The target is a GIY-YIG nuclease family protein from Bacteroidota.

Target sequence: MKQEFVVYILYSVKNKKTYVGITNNLIERFKSHNERGHGWTQKYRPWIVVWVEFFQDKEKARKKERYFKSGSGHYAKIKIIHDFLQTSGSYSSDS

Starting nanobody, numbered sequentially along the chain: EVQLVESGGGVVQPGGSLRLSCVASRIGYILEVVAWYRQTPGNQRDWLATILRAGTTNYADSVKGRFTVSRDNAKNTVYLQMNSLRPEDTALYYCRDVLKQYWGQGTLVTVSS

Backbone model:
Amino acid sequence: MKQEFVVYILYSVKNKKTYVGITNNLIERFKSHNERGHGWTQKYRPWIVVWVEFFQDKEKARKKERYFKSGSGHYAKIKIIHDFLQTSGSYSSDS
Amino acid sequence: EVQLVESGGGVVQPGGSLRLSCVASRIGYILEVVAWYRQTPGNQRDWLATILRAGTTNYADSVKGRFTVSRDNAKNTVYLQMNSLRPEDTALYYCRDVLKQYWGQGTLVTVSS
């Protein structure tokens, strides 16, 4: 497996909170946020993944993470979350 | 004990098209984040495309414009549409459940005149 750098966005649906991160081990990092960690994200569990973007170049991944964390990336995050919350390609049926 | 299963591989002429499918072996298992990779002999697997349950996609530059990843959530199936195929696209193609590191066994695509 080639070296992978992953920029990800988590969303807490219950608490309406967003978290942006970068990692080379998404599975362990996601478990840390939802299960084992003791930082800020512990307060807003559970978290779901709403964005995953792979890079082979660490600097490109860091640039994307900084973009999402900046004010100029704010609208991009909102759109990603909004599209996630509205993705039912078919109407949900109560029947 | 979940396994991913790729299908749709085969032999095709240059310029042709194929559609690959990826499903989970367990009924009711939800594919949250799926990525497609390919591998040629003697090389590491190369990432091609990723799709999230919400439909968000991204692509490696090498396949952008020729390959399209899509999903049908009602069937819990992910597709890779490959157009304008070239001999260098010959490879074993894998799907991966990124959040749980489940892989398929691969489906072989051969592009040959």
């Amino acid at each position: 497996m080639k070296q992978e750098f992953v920029v990800y966005i988590l969303y807490s649906v219950k608490n309406k909170k967003t978290y942006v991160g970068i990692t080379n081990n998404l599975i362990e990092r996601f478990k840390s946020h939802n299960e084992r960690g003791h930082g800020w994200t512990q307060k807003y569990r559970p978290w779901i993944v709403v964005w995953v973007e792979f890079f082979q170049d660490k600097e490109k991944a860091r640039k994307k993470e900084r973009y999402f964390k900046s004010g100029s990336g704010h609208y991009a995050k909102i759109k990603i979350i909004h599209d996630f919350l509205q993705t039912s390609g078919s109407y949900s049926s109560d029947s | 004990e979940v396994q991913l299963v790729e299908s749709g591989g085969g032999v095709v002429q240059p310029g042709g098209s194929l559609r690959l499918s990826c499903v989970a072996s367990r009924i009711g298992y939800i594919l949250e984040v799926v990525a497609w990779y390919r591998q040629t002999p003697g090389n590491q697997r190369d990432w091609l495309a990723t799709i999230l349950r919400a439909g968000t996609t991204n692509y490696a530059d090498s396949v952008k414009g020729r390959f399209t990843v899509s999903r049908d959530n009602a069937k819990n199936t992910v597709y890779l549409q490959m157009n304008s195929l070239r001999p260098e696209d010959t490879a074993l193609y894998y799907c991966r459940d990124v959040l749980k590191q489940y892989w398929g066994q691969g489906t072989l695509v051969t592009v040959s005149s």

Every structure and outcome here is computed, so "higher" and "lower" describe predictions and never measured affinities.

What happens when the binder takes Thr50→Phe and Thr56→Ile, both in CDR2? The variant scores below the starting design, which remains the parent. Thr50 only grazed target Val52 and Phe54, while Thr56 rested against target Trp51. More hydrophobic side chains might seem to suit these strand residues, but the variant cannot be placed with confidence, so the cause is unclear.

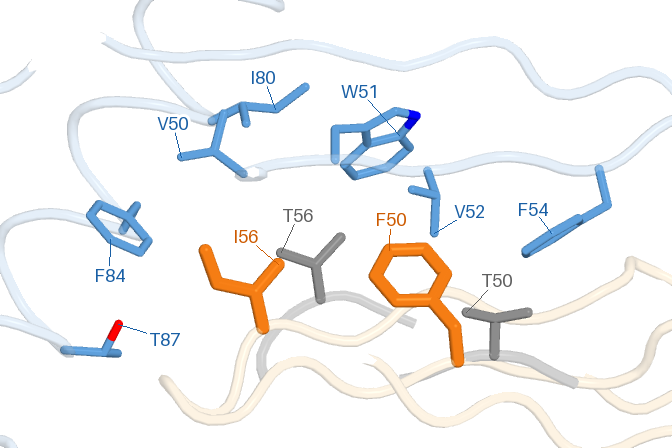
Thr50→Phe and Thr56→Ile near target Trp51, Val52 and Phe54, with old side chains gray, new ones orange and target residues blue. In every panel, a dashed line is a polar contact in that particular model; the text goes by what most predictions agree on, which may be fewer bonds.

How does Thr50→Ile fare together with Gln101→Leu in CDR3? Predicted affinity is lower, and the parent stays. Isoleucine keeps threonine's branching but lacks its hydroxyl, and leucine removes the amide of a glutamine that lay against target Ile27. With no reliable pose, neither mutation can be singled out.

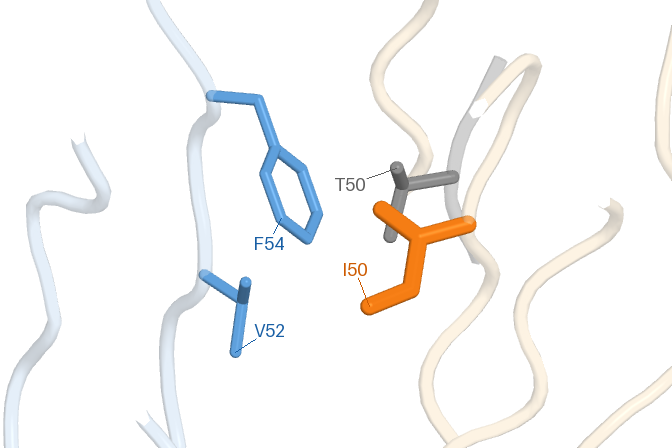
Thr50→Ile beside target Val52 and Phe54.

What about Thr56→Gly with Val98→Ala in CDR3? The pair is predicted to be deleterious and is dropped. Gly56 has no side chain to maintain the contact with target Trp51. Ala98 still reaches target Phe54, though with less surface than valine offers. Reduced packing at either site could account for the result.

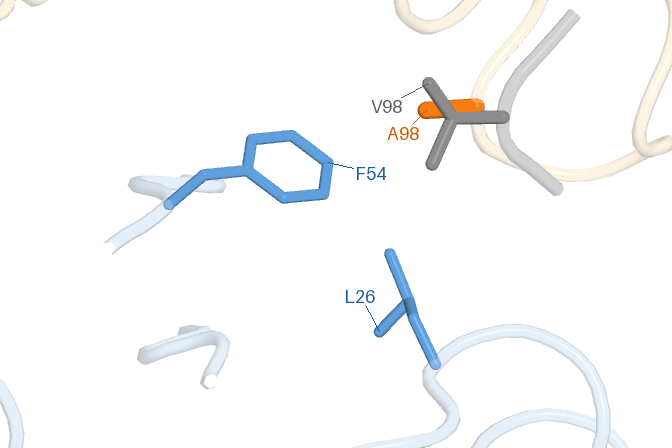
Val98→Ala with target Leu26 and Phe54.

Suppose each side chain is shortened by a methylene, with Glu32→Asp in CDR1 and Gln101→Asn? This design ranks higher and becomes the parent. Neither acid at position 32 holds a lasting contact, and Asn101 meets target Ile27 as glutamine did. Binder Asn58 even loses its hydrogen bond to the backbone of target Val52, so the contacts do not explain the gain.

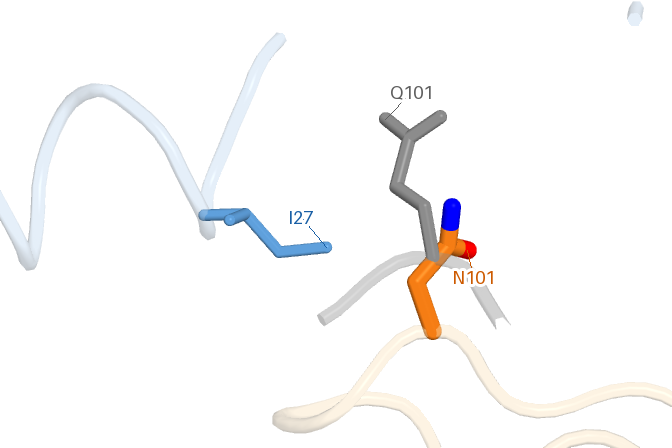
Gln101→Asn next to target Ile27.

What do Gly55→Leu and Thr56→Lys do in CDR2? Predicted affinity is higher, and both are carried forward. Lys56 preserves the contact with target Trp51, plausibly because its long aliphatic stem suits an aromatic ring. Leu55, like the glycine, makes no consistent contact. Elsewhere, binder Arg45 gains a backbone-to-backbone hydrogen bond with target Lys2, and binder Trp47 reaches target Gln56. The benefit may therefore lie in how the framework sits.

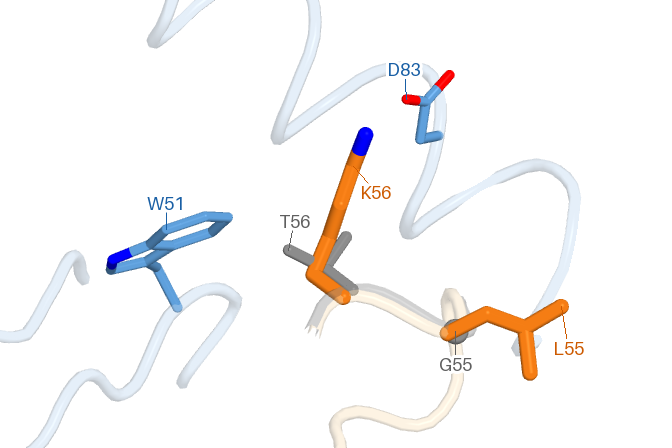
Gly55→Leu and Thr56→Lys with target Trp51 and Asp83.

Where does Thr50→Pro with Asn58→Thr, also in CDR2, place the design? It scores below the parent and is set aside. Thr50 by now lies against target Phe54, and proline extends this to target Val52. Thr58 still touches target Glu53 but lacks asparagine's hydrogen bond to the Phe54 backbone. Binder Val33, Ala35 and Trp47 gain contacts, while binder Asp61 loses a salt bridge with target Lys60 and binder Val98 leaves Phe54. Perhaps the lost polar interactions outweigh the new packing.

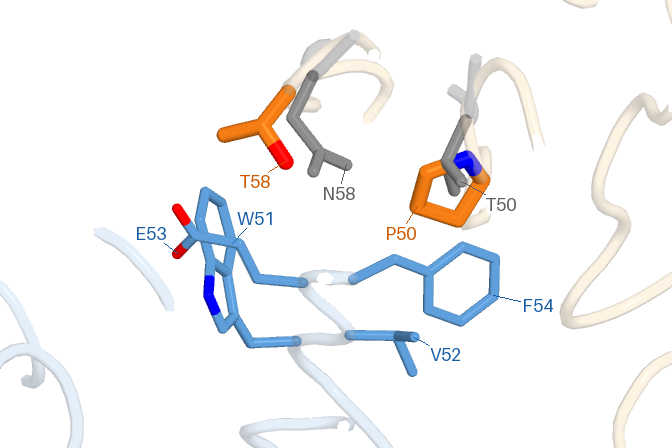
Thr50→Pro and Asn58→Thr along target Trp51, Val52, Glu53 and Phe54.

How do Arg53→Ser in CDR2 and Lys100→His in CDR3 compare with the parent? They rank lower, and neither is kept. Arg53 brushed target Thr87, Ser88 and Tyr91, whereas serine brushes Phe84 and Thr87. His100 makes glancing contact with target Ile27, where lysine had no regular partner, and binder Ala54 settles against target Phe84 and Thr87. These small changes offer no clear explanation.

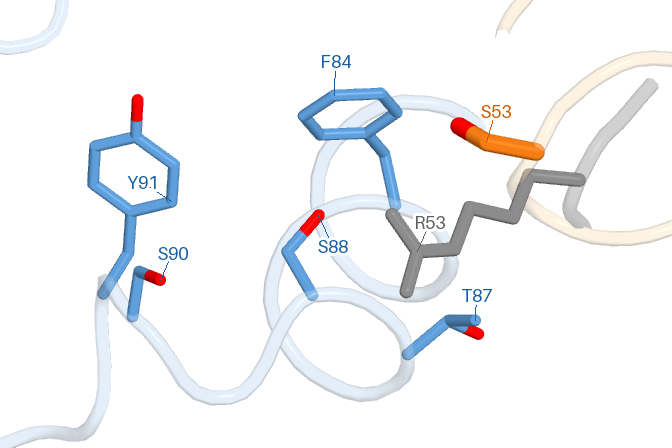
Arg53→Ser near target Phe84, Thr87, Ser88 and Tyr91.

And if Thr50→Pro is paired with Val33→Arg in CDR1? The combination is predicted to be beneficial, making it the new parent. The pose shifts. Pro50 again sets its nonpolar ring against target Val52 and Phe54, while Arg33 gives up valine's contact with Val52 and only skims target Tyr91 and Ser92. Binder Ala35 gains packing with target Phe54 and binder Tyr37 with target Glu4, and binder Asp46 hydrogen-bonds to target Gln56. In exchange, binder Gln44 loses its hydrogen bond to target Lys2, binder Trp47 leaves Gln56, and binder Lys56 leaves target Trp51. Proline has now appeared with opposite outcomes, so its value seems to depend on the accompanying mutation.

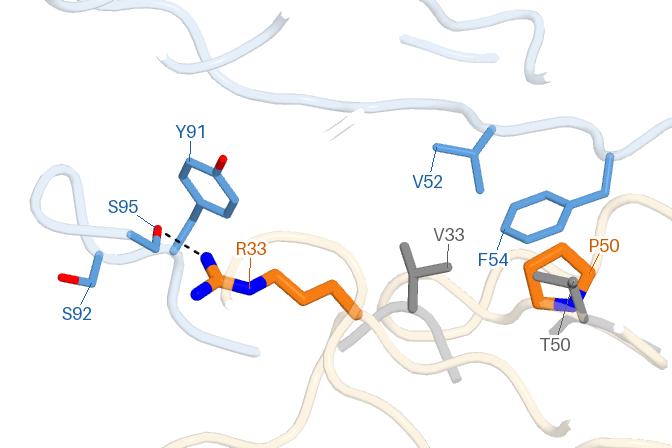
Val33→Arg and Thr50→Pro with target Val52, Phe54, Tyr91 and Ser92.

What follows from Asp32→Phe and Val98→Leu? Predicted affinity is much lower, so the parent stands. In the shifted pose, Asp32 hydrogen-bonds to the backbone of target Ser90. Phenylalanine cannot do this and leans on target Phe84 instead, while Leu98 turns valine's light touches into packing with target Val52 and Phe54. Binder Arg53 also loses its hydrogen bond to the Phe84 backbone, binder Asp46 its bond to target Gln56, and binder Gln44 its packing with target Lys2. Added hydrophobic contact apparently fails to compensate.

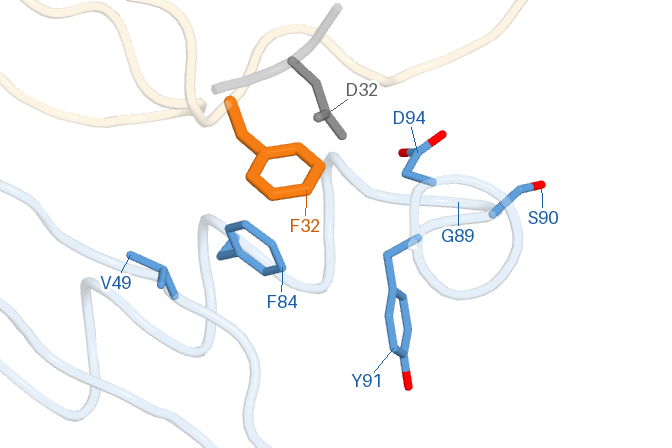
Asp32→Phe among target Phe84, Gly89, Ser90 and Tyr91.

What is the effect of Pro50→Lys with Arg53→Ala? The variant ranks far lower and is discarded. It has no trustworthy pose, but the parent suggests reasons. Arg53 there hydrogen-bonds to the backbone of target Phe84 and Thr87 and lies along those residues and Ser88, beyond what alanine could reach. Lysine, meanwhile, would bring a charge to the nonpolar site between target Val52 and Phe54.

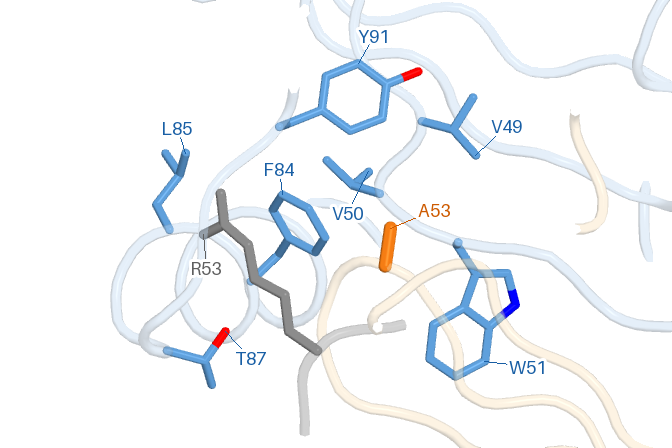
Arg53→Ala near target Phe84, Leu85 and Thr87, with the variant laid onto the parent's pose.

How does Arg53→Ser behave in this parent, alongside Ile30→Asn in CDR1? The design scores far below the parent and goes no further. Ile30 touched target Ser90 and Arg53 held the neighbouring backbone, but neither replacement keeps a stable contact. The binder moves: its Ala35 leaves target Phe54, and its Tyr37 no longer rests against target Met1 and Glu4. Binder Asp32, Asn58 and Val98 find new contacts, which apparently cannot replace the hold on the target's C-terminal loop.

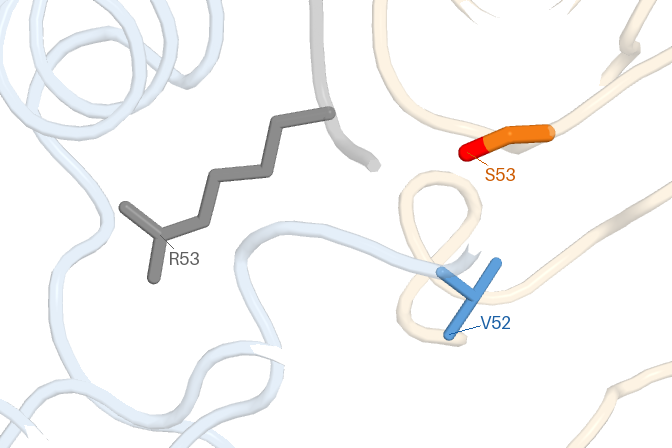
Arg53→Ser with target Val52, the parent laid onto the variant's pose.

What if Leu55→Arg is combined with Leu99→Lys in CDR3? This is predicted to be strongly deleterious, and the parent is retained. Its Leu55 now lies against target Asp83 and Phe84, and its Leu99 against target Leu26, Phe30 and Val49. Arginine might in principle pair with Asp83, but a lysine charge seems ill suited to the hydrophobic patch around position 99. No dependable pose emerges to test either idea.

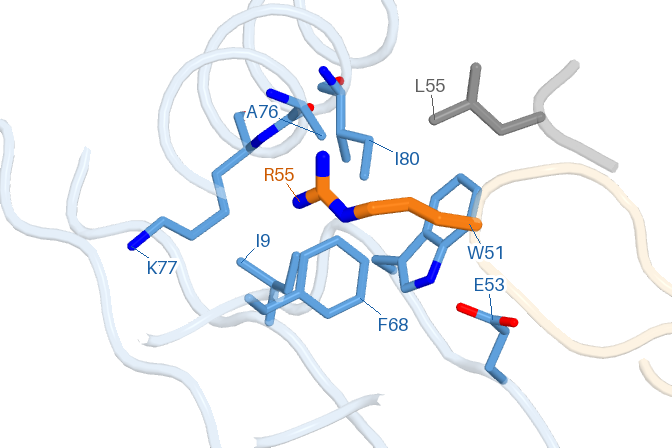
Leu55→Arg near target Trp51, Glu53 and Ile80, with the variant laid onto the parent's pose.

How does the design respond to Leu55→Gly and Asn101→Asp? Predicted affinity is far lower, and both are rejected. Glycine removes the side chain that covered target Asp83 and Phe84, and aspartate would put a charge beside nonpolar target Ile27. The binder's placement becomes uncertain, and either mutation could be responsible. Glycine was the starting residue, but the pose has changed since then.

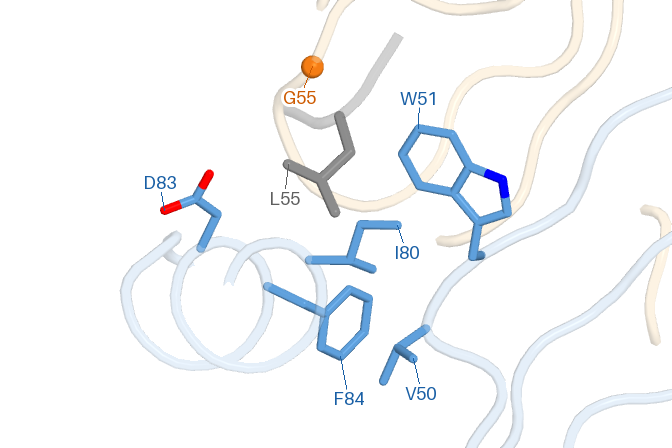
Leu55→Gly near target Ile80, Asp83 and Phe84, with the variant laid onto the parent's pose.

What comes of Asn58→Leu with Leu99→Met? The pair ranks much lower, leaving the parent in place, and yields no convincing pose. Asn58 touched target Glu53 and hydrogen-bonded to the backbone of target Phe54, a bond leucine's side chain cannot make. Methionine remains hydrophobic but may fit target Leu26, Phe30 and Val49 less well than branched leucine. This round cannot separate the two effects.

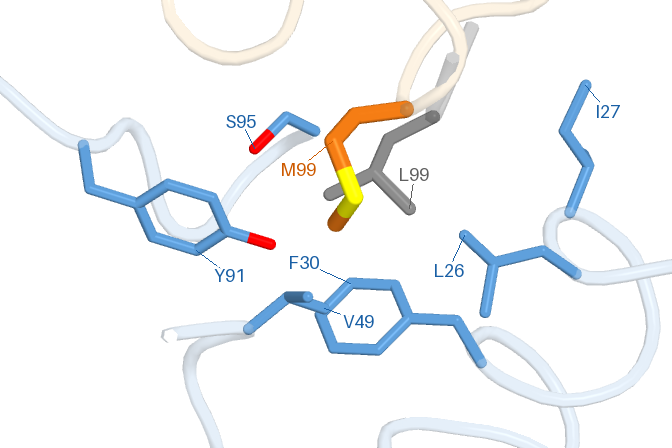
Leu99→Met with target Leu26, Phe30 and Val49, the variant laid onto the parent's pose.

What do the predictions make of Arg53→Phe and Thr57→Asn in CDR2? The variant scores far below the parent and is not adopted. Phenylalanine supplies bulk without arginine's hydrogen-bond donors for target Phe84 and Thr87. Thr57 nestled against target Trp51 and Val52 and hydrogen-bonded to the Val52 backbone, an arrangement asparagine may not reproduce. These remain inferences, because the new complex is not confidently modelled.

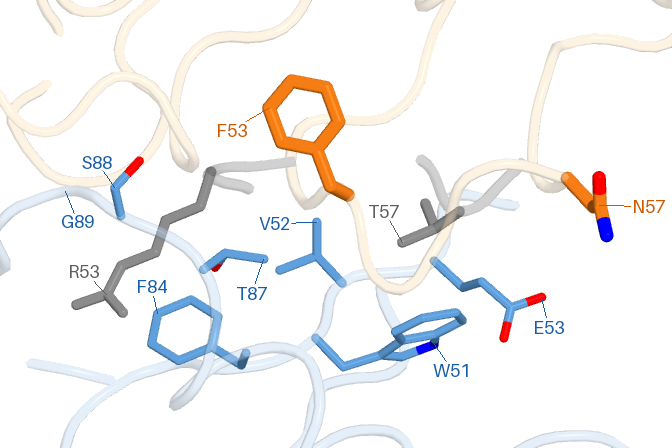
Arg53→Phe and Thr57→Asn with target Trp51, Val52, Phe84 and Thr87, the variant laid onto the parent's pose.

Where do the neighbouring CDR2 mutations Leu52→Val and Arg53→Ser lead? They are predicted to be highly deleterious, so the parent is unchanged. Binder Leu52 spanned the target strand from Val49 to Val52 and also reached target Phe84. Neither the shorter valine nor Ser53 stays in touch with the target. The pose shifts, costing binder Tyr37 its packing with target Glu4, binder Asp46 its hydrogen bond to target Gln56, and binder Pro50 its contact with target Val52. Side-chain reach probably matters in this part of the loop.

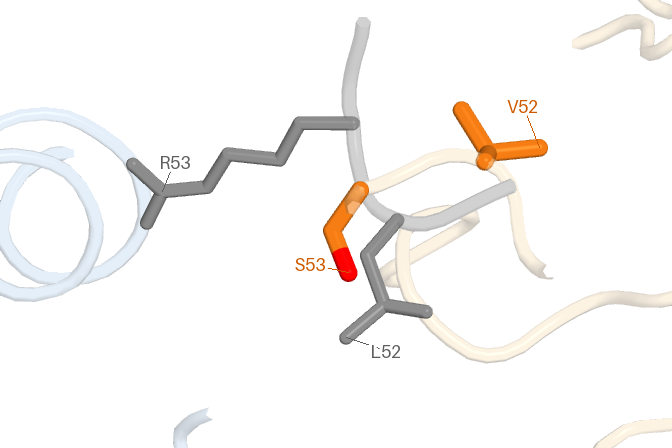
Leu52→Val and Arg53→Ser, with the parent laid onto the variant's pose and no target residue near enough to draw.

And how does Leu52→Tyr fare with Arg96→Lys in CDR3? Predicted affinity is much lower, and the parent is kept. Tyr52 retains most of leucine's contacts and hydrogen-bonds to the backbone of target Val49, though it loses target Trp51. Arg96 had a salt bridge with target Glu4 and lay against target Met1, whereas lysine merely grazes target Ile27. Binder Trp47 gains contacts with target Gln3, Glu4 and Gln56, but binder Tyr37 loses its packing with Met1 and Glu4, and binder Arg45 its backbone bond to target Lys2. Positive charge alone may be insufficient at position 96, although the tyrosine could share the blame.

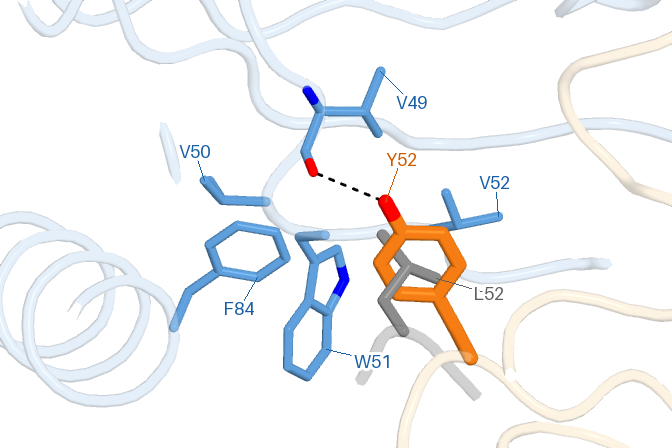
Leu52→Tyr against target Val49, Val50, Trp51, Val52 and Phe84.

The best design overall is the parent from the eighth round, carrying Glu32→Asp, Val33→Arg, Thr50→Pro, Gly55→Leu, Thr56→Lys and Gln101→Asn. It ranks far higher than the starting nanobody, and its interface is predicted with confidence.

Final sequence: EVQLVESGGGVVQPGGSLRLSCVASRIGYILDRVAWYRQTPGNQRDWLAPILRALKTNYADSVKGRFTVSRDNAKNTVYLQMNSLRPEDTALYYCRDVLKNYWGQGTLVTVSS

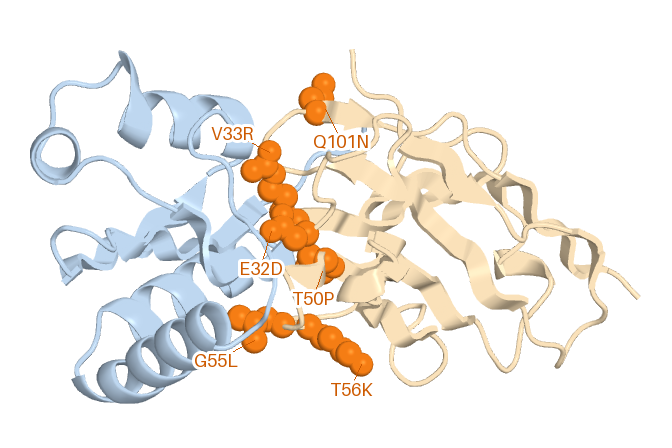
The final complex, with the target pale blue, the binder pale orange and side chains that differ from the start as orange spheres.

What, then, does this target want from a binder? Since mutations always came in pairs, each preference is an inference. Along the target strand from Val49 to Phe54, the predictions favor nonpolar packing from binder Pro50, Leu52 and Ala35, with binder Thr57 and Asn58 supplying hydrogen bonds to the target backbone. They also favor leucine at position 99 for target Leu26, Phe30 and Val49, leucine at 55 over target Asp83 and Phe84, and a short, neutral amide at 101 beside target Ile27.

Around this hydrophobic centre, the predictions favor well-placed polar groups. Binder Arg53 reaches the backbone of target Phe84 and Thr87, and every variant that replaced it ranked lower. Binder Asp32 bonds to target Ser90. At the target's N-terminus, binder Arg96 and Tyr37 engage Glu4, binder Arg45 and Asp46 hold Lys2, and binder Gln44 and Trp103 cover Met1. The predictions argue against putting charge at positions 50, 99 or 101, shortening the side chains at 52, 53 or 55, and trading the hydrogen bonds at 32, 53 or 58 for hydrophobic bulk.